The target is CutA, a divalent-cation tolerance protein from Pseudomonadota. Its site spans helices, strands and loops, mixing nonpolar patches with many charged side chains.

Target sequence: MSEVLLVVTNLPDRASAERVAEALVIQRVAACVNVLAECVSIYRWEGKLEHANEVPLLIKTTRAAYPKLEVALRKLHPYELPEIIALPVDTGLPEYLNWVVQETQTGNQA

The starting binder is an antibody Fv: VH: QITLKESGPTLVKPTQTLTLTCTVSGFSLELRKINWIRQPPGKALEWLGVILAEDLIFYNAAFMSRLTITKDNSKNQVVLTMNNMDPVDTATYYCARYTDKPKSRAIEYWGQGTLVTVSS VL: DIQMTQSPSSLSASVGDRVTITCKASQDIRNNLAWYQQKPGKAPKLLIYDASNRNTGVPDRFSGSGYGTDFTFTISSLQPEDIATYFCQQYKNLPFTFGQGTKLEIK

Predicted structure:
Amino acid sequence: MSEVLLVVTNLPDRASAERVAEALVIQRVAACVNVLAECVSIYRWEGKLEHANEVPLLIKTTRAAYPKLEVALRKLHPYELPEIIALPVDTGLPEYLNWVVQETQTGNQA
Amino acid sequence: QITLKESGPTLVKPTQTLTLTCTVSGFSLELRKINWIRQPPGKALEWLGVILAEDLIFYNAAFMSRLTITKDNSKNQVVLTMNNMDPVDTATYYCARYTDKPKSRAIEYWGQGTLVTVSS
Amino acid sequence: DIQMTQSPSSLSASVGDRVTITCKASQDIRNNLAWYQQKPGKAPKLLIYDASNRNTGVPDRFSGSGYGTDFTFTISSLQPEDIATYFCQQYKNLPFTFGQGTKLEIK
């Protein structure tokens, strides 16, 4: 079980998704963010089936950085209740996982 | 319960700087995003910008060189500053907040609006 | 910038009539379109979001449809209190942009 988390969130458009992704990396709360192709989200709200077009982000971060990542996302995300789900990374390429840990250590890079 | 209210001067001379304050209540400004929109008399609404966080603001490129949006979470205030005002900037100015509906950026909550007149 | 072209610019109808207003986007905005009602001296009121969803408390006579570039707003049976200007707005891409409005009058 690694220290690395994969966090998923969805943004309403590509330009906003890219700006949020850049901010997360600059703040060092994420090592890498993939901005995916648009998807369709289908969900129920107030008894009705609703559709939204969204751009998923895959965010590579750590358990240690996650609390700050969540705060940053809540501030940056245009939705009032953003989708934010964290998945543990069970295993991966060790040098890559170590790089994620290094890139999400704040304060030491001053 | 949710309210937004614009302040600011009703008359500004050309070249002067406009400052408008949006005071909010019924929600915490810390995690909420505030849009500024204006409506020239008899014309379509124009989106000016949105502030998501103190250091993340999206501006309409058409106004970006003259426009600054800031927020003070402790005072529940968002401030619009627009430099070098011109008579064409005469409009009703609104601050507004997104809907609480999921996965949507529709603008639901509007201030009452404030008329800004720019004349020599 | 995405241009929103709204028609007609004005409309006169009788109480009980079906009223239709259209809005066309210059590029695909999916369902990211809202319809607003604005009465003189008042802020816009959100009626329809995401092209077809009525906002909370909006009467059933108001409806919207469309996807992509062509959108329609309908009042199924016009009431006297529906005298207002109606706007569409896209929120797919920044800057957000609005239609010119349709002024609705009762004859």

H: and L: mark the binder's heavy and light chains, each numbered sequentially, and unprefixed residues belong to CutA. Every structure here is predicted, and every outcome is calculated from those structures rather than measured. Each step makes one substitution in the parent, the best design so far.

The framework residue L:Tyr49 hydrogen-bonds to Glu50. What does L:Tyr49Trp do?

Computed binding holds level, and the parent stays. Tryptophan gives up the hydrogen bond and rests against Trp45, while L:Asn53 picks up a bond to Glu50. The gains may simply offset the loss.

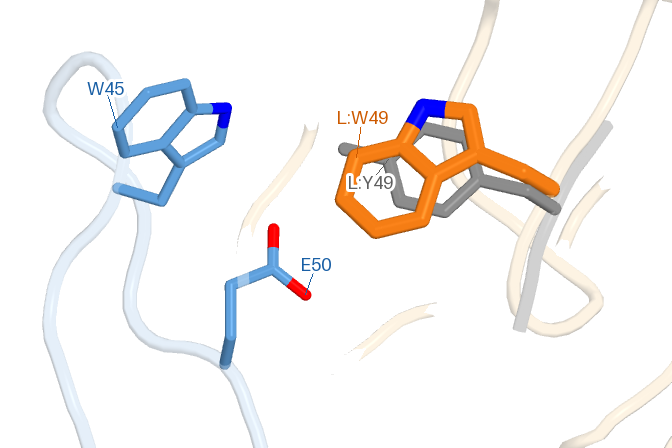
L:Tyr49Trp beside Trp45 and Glu50, with the old side chain gray, the new one orange and target residues blue. Dashes in these pictures mark polar contacts in a single prediction; only those that persist from model to model count as bonds in the text.

In CDR-H3, H:Asp100 sits near Glu80, another negative charge. How does H:Asp100Gly compare?

It scores about the same and is not kept. Glycine removes the charge and only grazes Glu80, while H:Leu31 loses contact with Lys75. Any repulsion relieved here is probably small or offset.

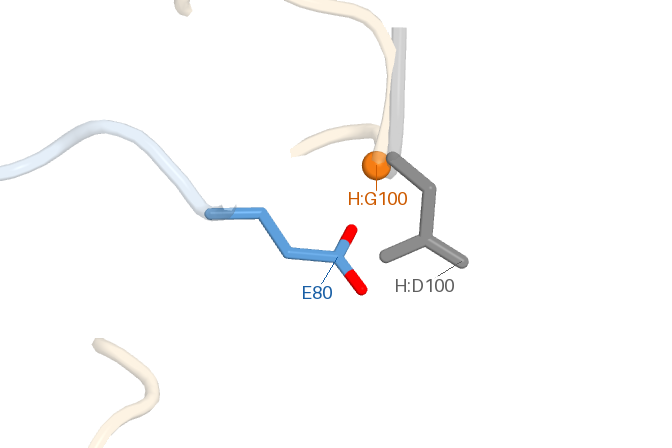
H:Asp100Gly and the target's Glu80.

H:Lys33, in CDR-H1, hydrogen-bonds to the backbone of Arg74, Lys75 and His77. What follows from H:Lys33His?

Computed binding goes down, so lysine stays. The variant cannot be placed reliably, leaving its contacts unknown. Plausibly, the shorter histidine cannot replace a flexible amine that reaches several backbone carbonyls.

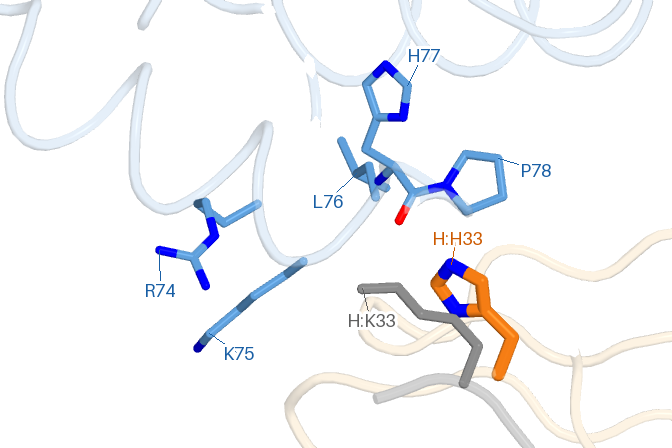
H:Lys33His with the target stretch from Arg74 to Pro78.

H:Leu52, in CDR-H2, makes only glancing contact with Lys75 and Leu76. How does H:Leu52Asp fare?

The calculation disfavors it, and it is dropped. No trustworthy model of the complex emerges, but a carboxylate beside nonpolar Leu76 may lose more by shedding water than it gains from Lys75.

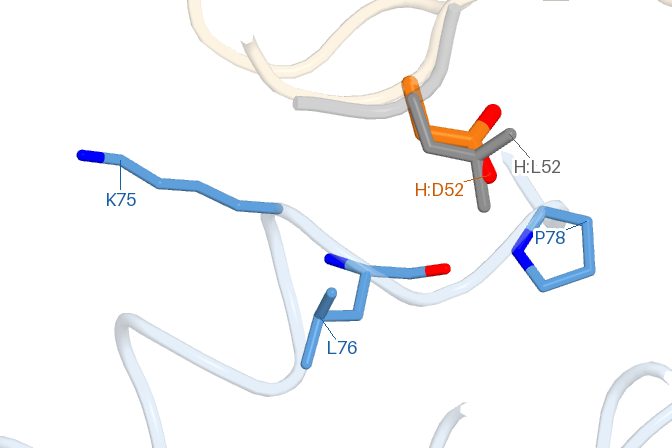
H:Leu52Asp near Lys75, Leu76 and Pro78.

In the same loop, H:Leu56 lies against Leu76. What happens with H:Leu56Phe?

Computed binding goes up sharply, and this variant becomes the parent. The ring keeps Leu76 and also reaches Arg19 and Val20, while H:Leu52 settles against Pro78. The larger nonpolar face probably bridges these helical residues more fully than leucine can.

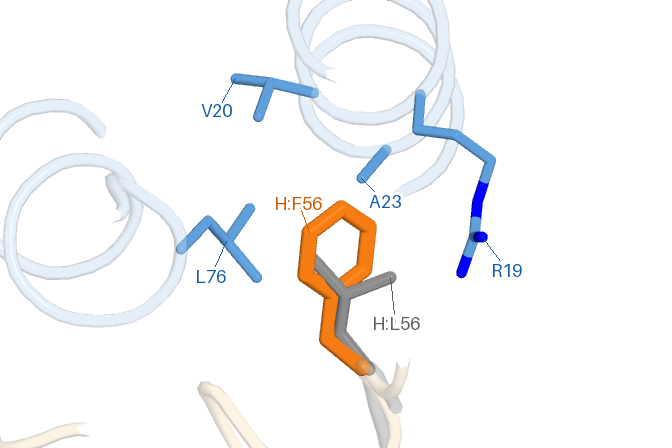
H:Leu56Phe among Arg19, Val20, Ala23 and Leu76.

Next door, H:Ile57 hydrogen-bonds to Arg19 through its own backbone. What is the effect of H:Ile57Trp?

The calculation hardly separates the two, so isoleucine remains. The bond persists, and H:Phe56 adds a contact with Ala23. A main-chain interaction presumably depends little on the side chain.

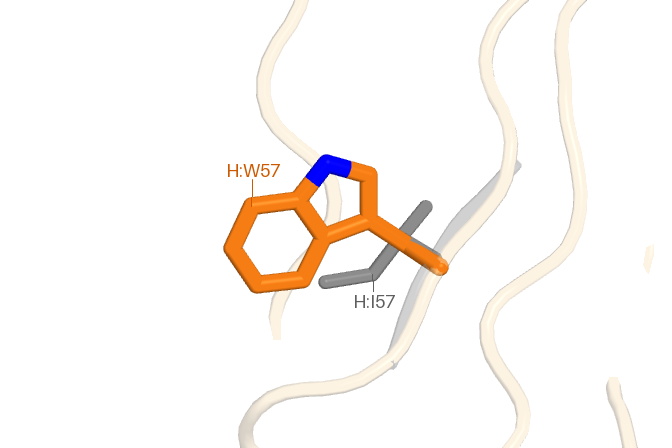
H:Ile57Trp, with no target residue close enough to draw.

H:Tyr98, in CDR-H3, rests on Pro78. Where does H:Tyr98Leu rank?

It roughly ties with the parent and is set aside. Leucine only brushes Pro78 and Glu80, and H:Lys33 and H:Arg105 also lose their packing against Pro78. New backbone hydrogen bonds linking H:Arg32 and H:Lys33 to Glu80 may compensate.

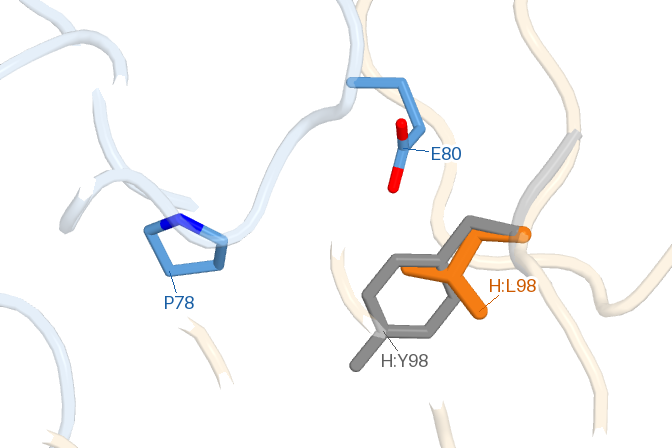
H:Tyr98Leu beside Pro78 and Glu80.

L:Thr56, in CDR-L2, just reaches Glu46. What comes of L:Thr56Asn?

Computed binding is essentially unchanged, and the parent stands. Asparagine meets Glu46 just as lightly, and H:Lys33 loses its Pro78 contact. Exchanging small polar residues at the rim seems to matter little.

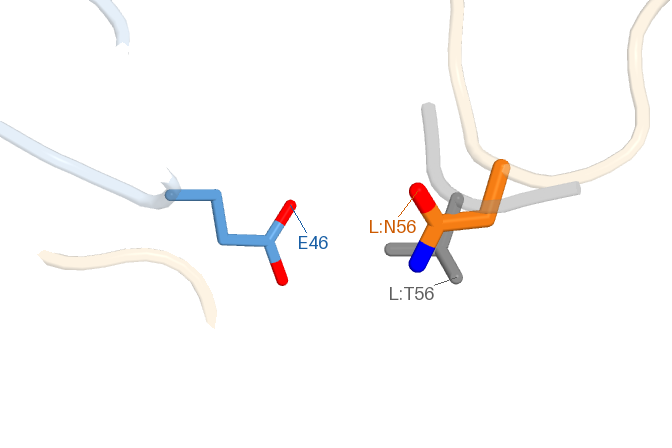
L:Thr56Asn near Glu46.

In the current parent, H:Lys33 bonds to the backbone of Arg74 and His77 and leans on Pro78. What does H:Lys33Trp do?

It scores far below the parent and is discarded. The prediction gives no dependable arrangement to inspect. Like histidine, tryptophan lacks lysine's flexible amine, and its bulk may also crowd the target loop.

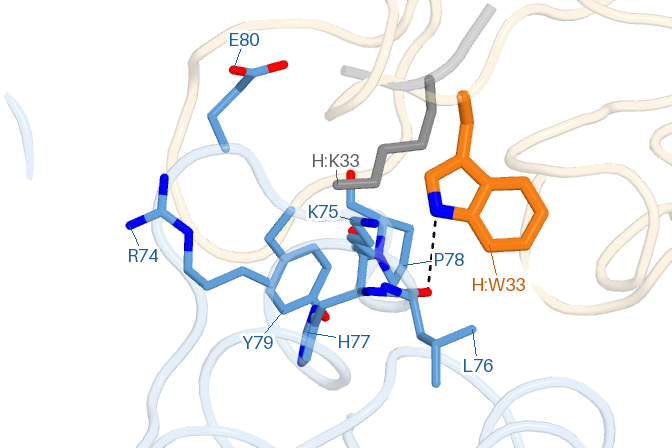
H:Lys33Trp with target residues Arg74 through Glu80.

L:Leu94, in CDR-L3, skims Ser16. How does L:Leu94Ile compare?

The calculation has no real preference, so leucine is retained. Isoleucine also skims Ser16, which suggests there is too little contact for branching to count.

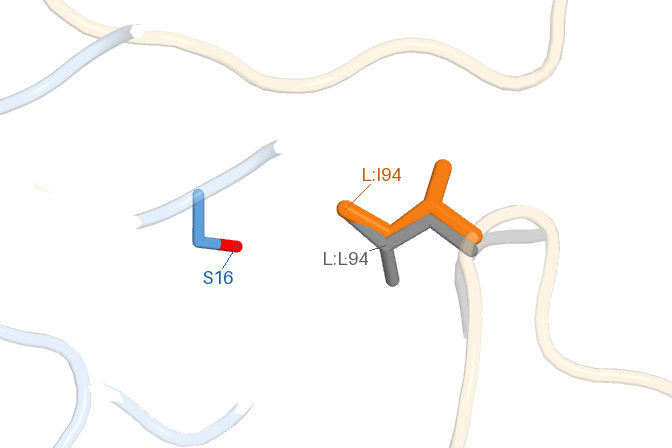
L:Leu94Ile next to Ser16.

H:Leu31, in CDR-H1, lies along Arg74 and Lys75. What follows from H:Leu31Phe?

It is favored by the calculation and joins H:Leu56Phe in the parent. The ring touches the same residues, and the distant L:Tyr67 gains a hydrogen bond to Asn53. The contacts do not clearly explain the gain, though a flat ring may better cover the aliphatic stems of arginine and lysine.

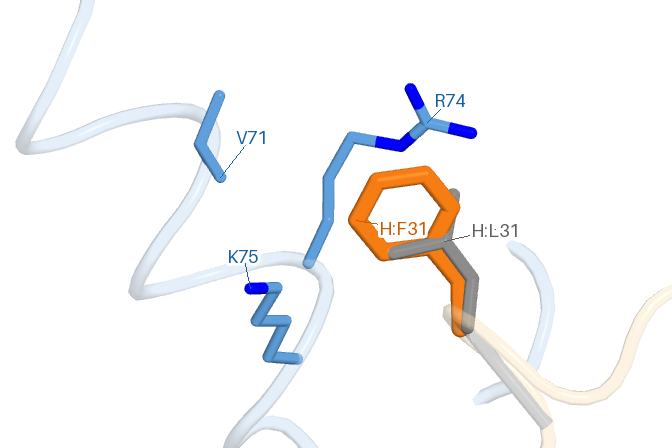
H:Leu31Phe with Val71, Arg74 and Lys75.

H:Leu52 now nestles against Leu76 and Pro78. How does H:Leu52Ile fare?

Computed binding goes down, and leucine stays. Isoleucine keeps Leu76 but loses Pro78, and the bond from L:Tyr67 to Asn53 disappears. Together with the aspartate result, this suggests that the position needs leucine's shape as well as its nonpolar character.

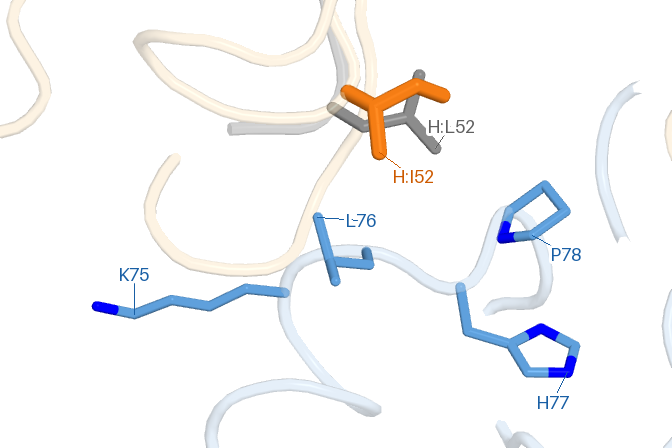
H:Leu52Ile beside Lys75, Leu76, His77 and Pro78.

H:Lys103, in CDR-H3, contacts Ser41, Tyr43, Ala52, Glu54 and Tyr79, forming salt bridges with Glu54 and Glu83. What happens with H:Lys103His?

The variant scores above the parent and replaces it. Histidine gives up the salt bridges, sits against Tyr43 and Glu54, and hydrogen-bonds to the latter. Elsewhere H:Phe31 reaches Val71, H:Pro102 reaches Leu81 and the H:Lys33 backbone bonds to Glu80, though H:Arg105 leaves Pro78. A compact ring may let the surrounding loops seat better.

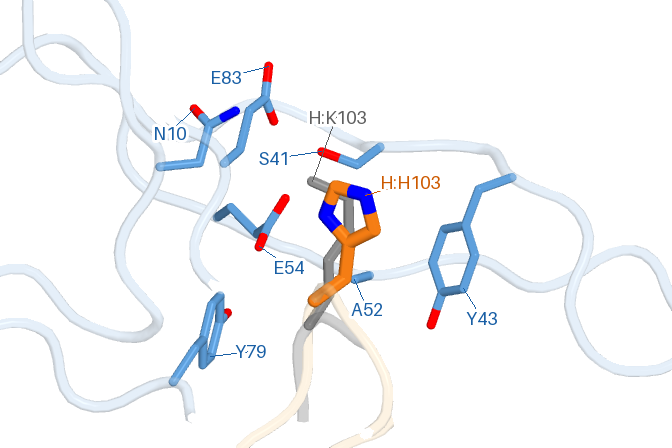
H:Lys103His among Ser41, Tyr43, Ala52, Glu54, Tyr79 and Glu83.

H:Phe58, in CDR-H2, covers Ser16 and Arg19. Where does H:Phe58Tyr rank?

It scores about even with the parent and is not adopted. Tyrosine retains Arg19 but not Ser16, so the shared ring probably matters more than the hydroxyl.

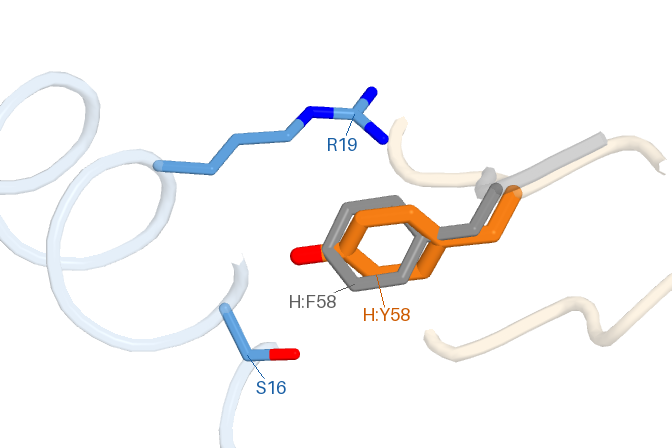
H:Phe58Tyr with Ser16 and Arg19.

H:Ile57 still offers its backbone to Arg19. What is the effect of H:Ile57Asp?

Computed binding scarcely moves, and the parent is kept. The backbone bond survives, though H:Phe31 slips off Val71. As with tryptophan, the side chain appears to contribute little.

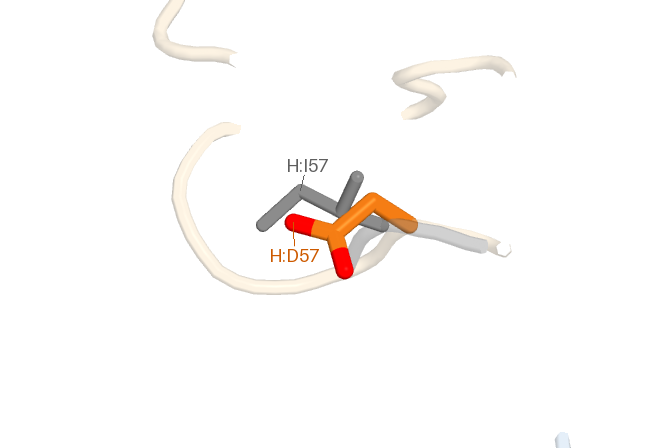
H:Ile57Asp, with no target residue within drawing range.

H:Arg105, in CDR-H3, contacts Pro12 and Tyr79 and forms a salt bridge with Asp13. What comes of H:Arg105Leu?

It is disfavored by the calculation, so arginine stays. Leucine touches Pro12, Pro78 and Tyr79 but cannot pair with Asp13, and H:Tyr98 loses Pro78 as H:Lys33 gains it. Nonpolar contact apparently does not repay the lost charge pair.

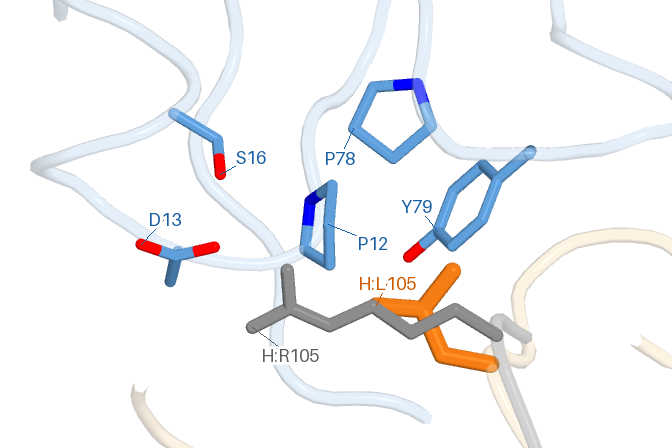
H:Arg105Leu near Pro12, Asp13, Ser16, Pro78 and Tyr79.

The best design overall is H:Leu31Phe + H:Leu56Phe + H:Lys103His. Its computed binding is far above that of the start, and its interface is predicted with confidence.

Final sequence: VH: QITLKESGPTLVKPTQTLTLTCTVSGFSLEFRKINWIRQPPGKALEWLGVILAEDFIFYNAAFMSRLTITKDNSKNQVVLTMNNMDPVDTATYYCARYTDKPHSRAIEYWGQGTLVTVSS VL: DIQMTQSPSSLSASVGDRVTITCKASQDIRNNLAWYQQKPGKAPKLLIYDASNRNTGVPDRFSGSGYGTDFTFTISSLQPEDIATYFCQQYKNLPFTFGQGTKLEIK

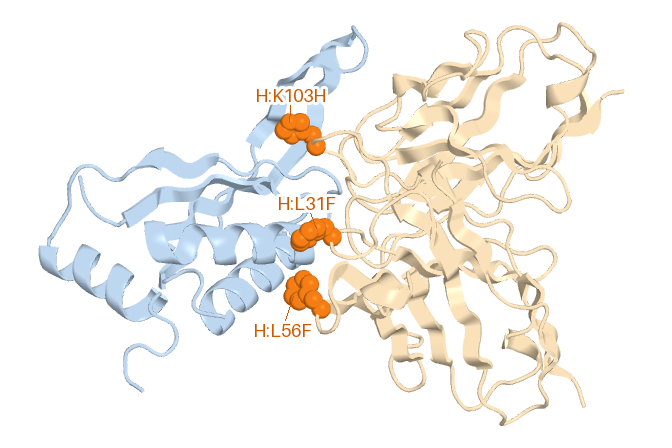
The whole final complex, with CutA pale blue, the binder pale orange and the side chains that differ from the start as orange spheres.

Against this target, the predictions favor aromatic rings on the helical surface. Phenylalanine at H:56, spanning Arg19, Val20 and Leu76, gives the largest gain, and phenylalanine at H:31, over Val71, Arg74 and Lys75, adds to it. Leucine suits H:52, where it fits against Leu76 and Pro78.

Among the polar positions, they favor lysine at H:33 for the target backbone around Arg74 and His77, and arginine at H:105 for Asp13. At H:103, histidine against Tyr43 and Glu54 is preferred to lysine, so salt bridges need judging one site at a time.

The substitutions tried at H:57, H:58, H:98, H:100, L:49, L:56 and L:94 leave computed binding about where it is. The ones to avoid, by these predictions, are histidine and especially tryptophan at H:33, aspartate or isoleucine at H:52, and leucine at H:105.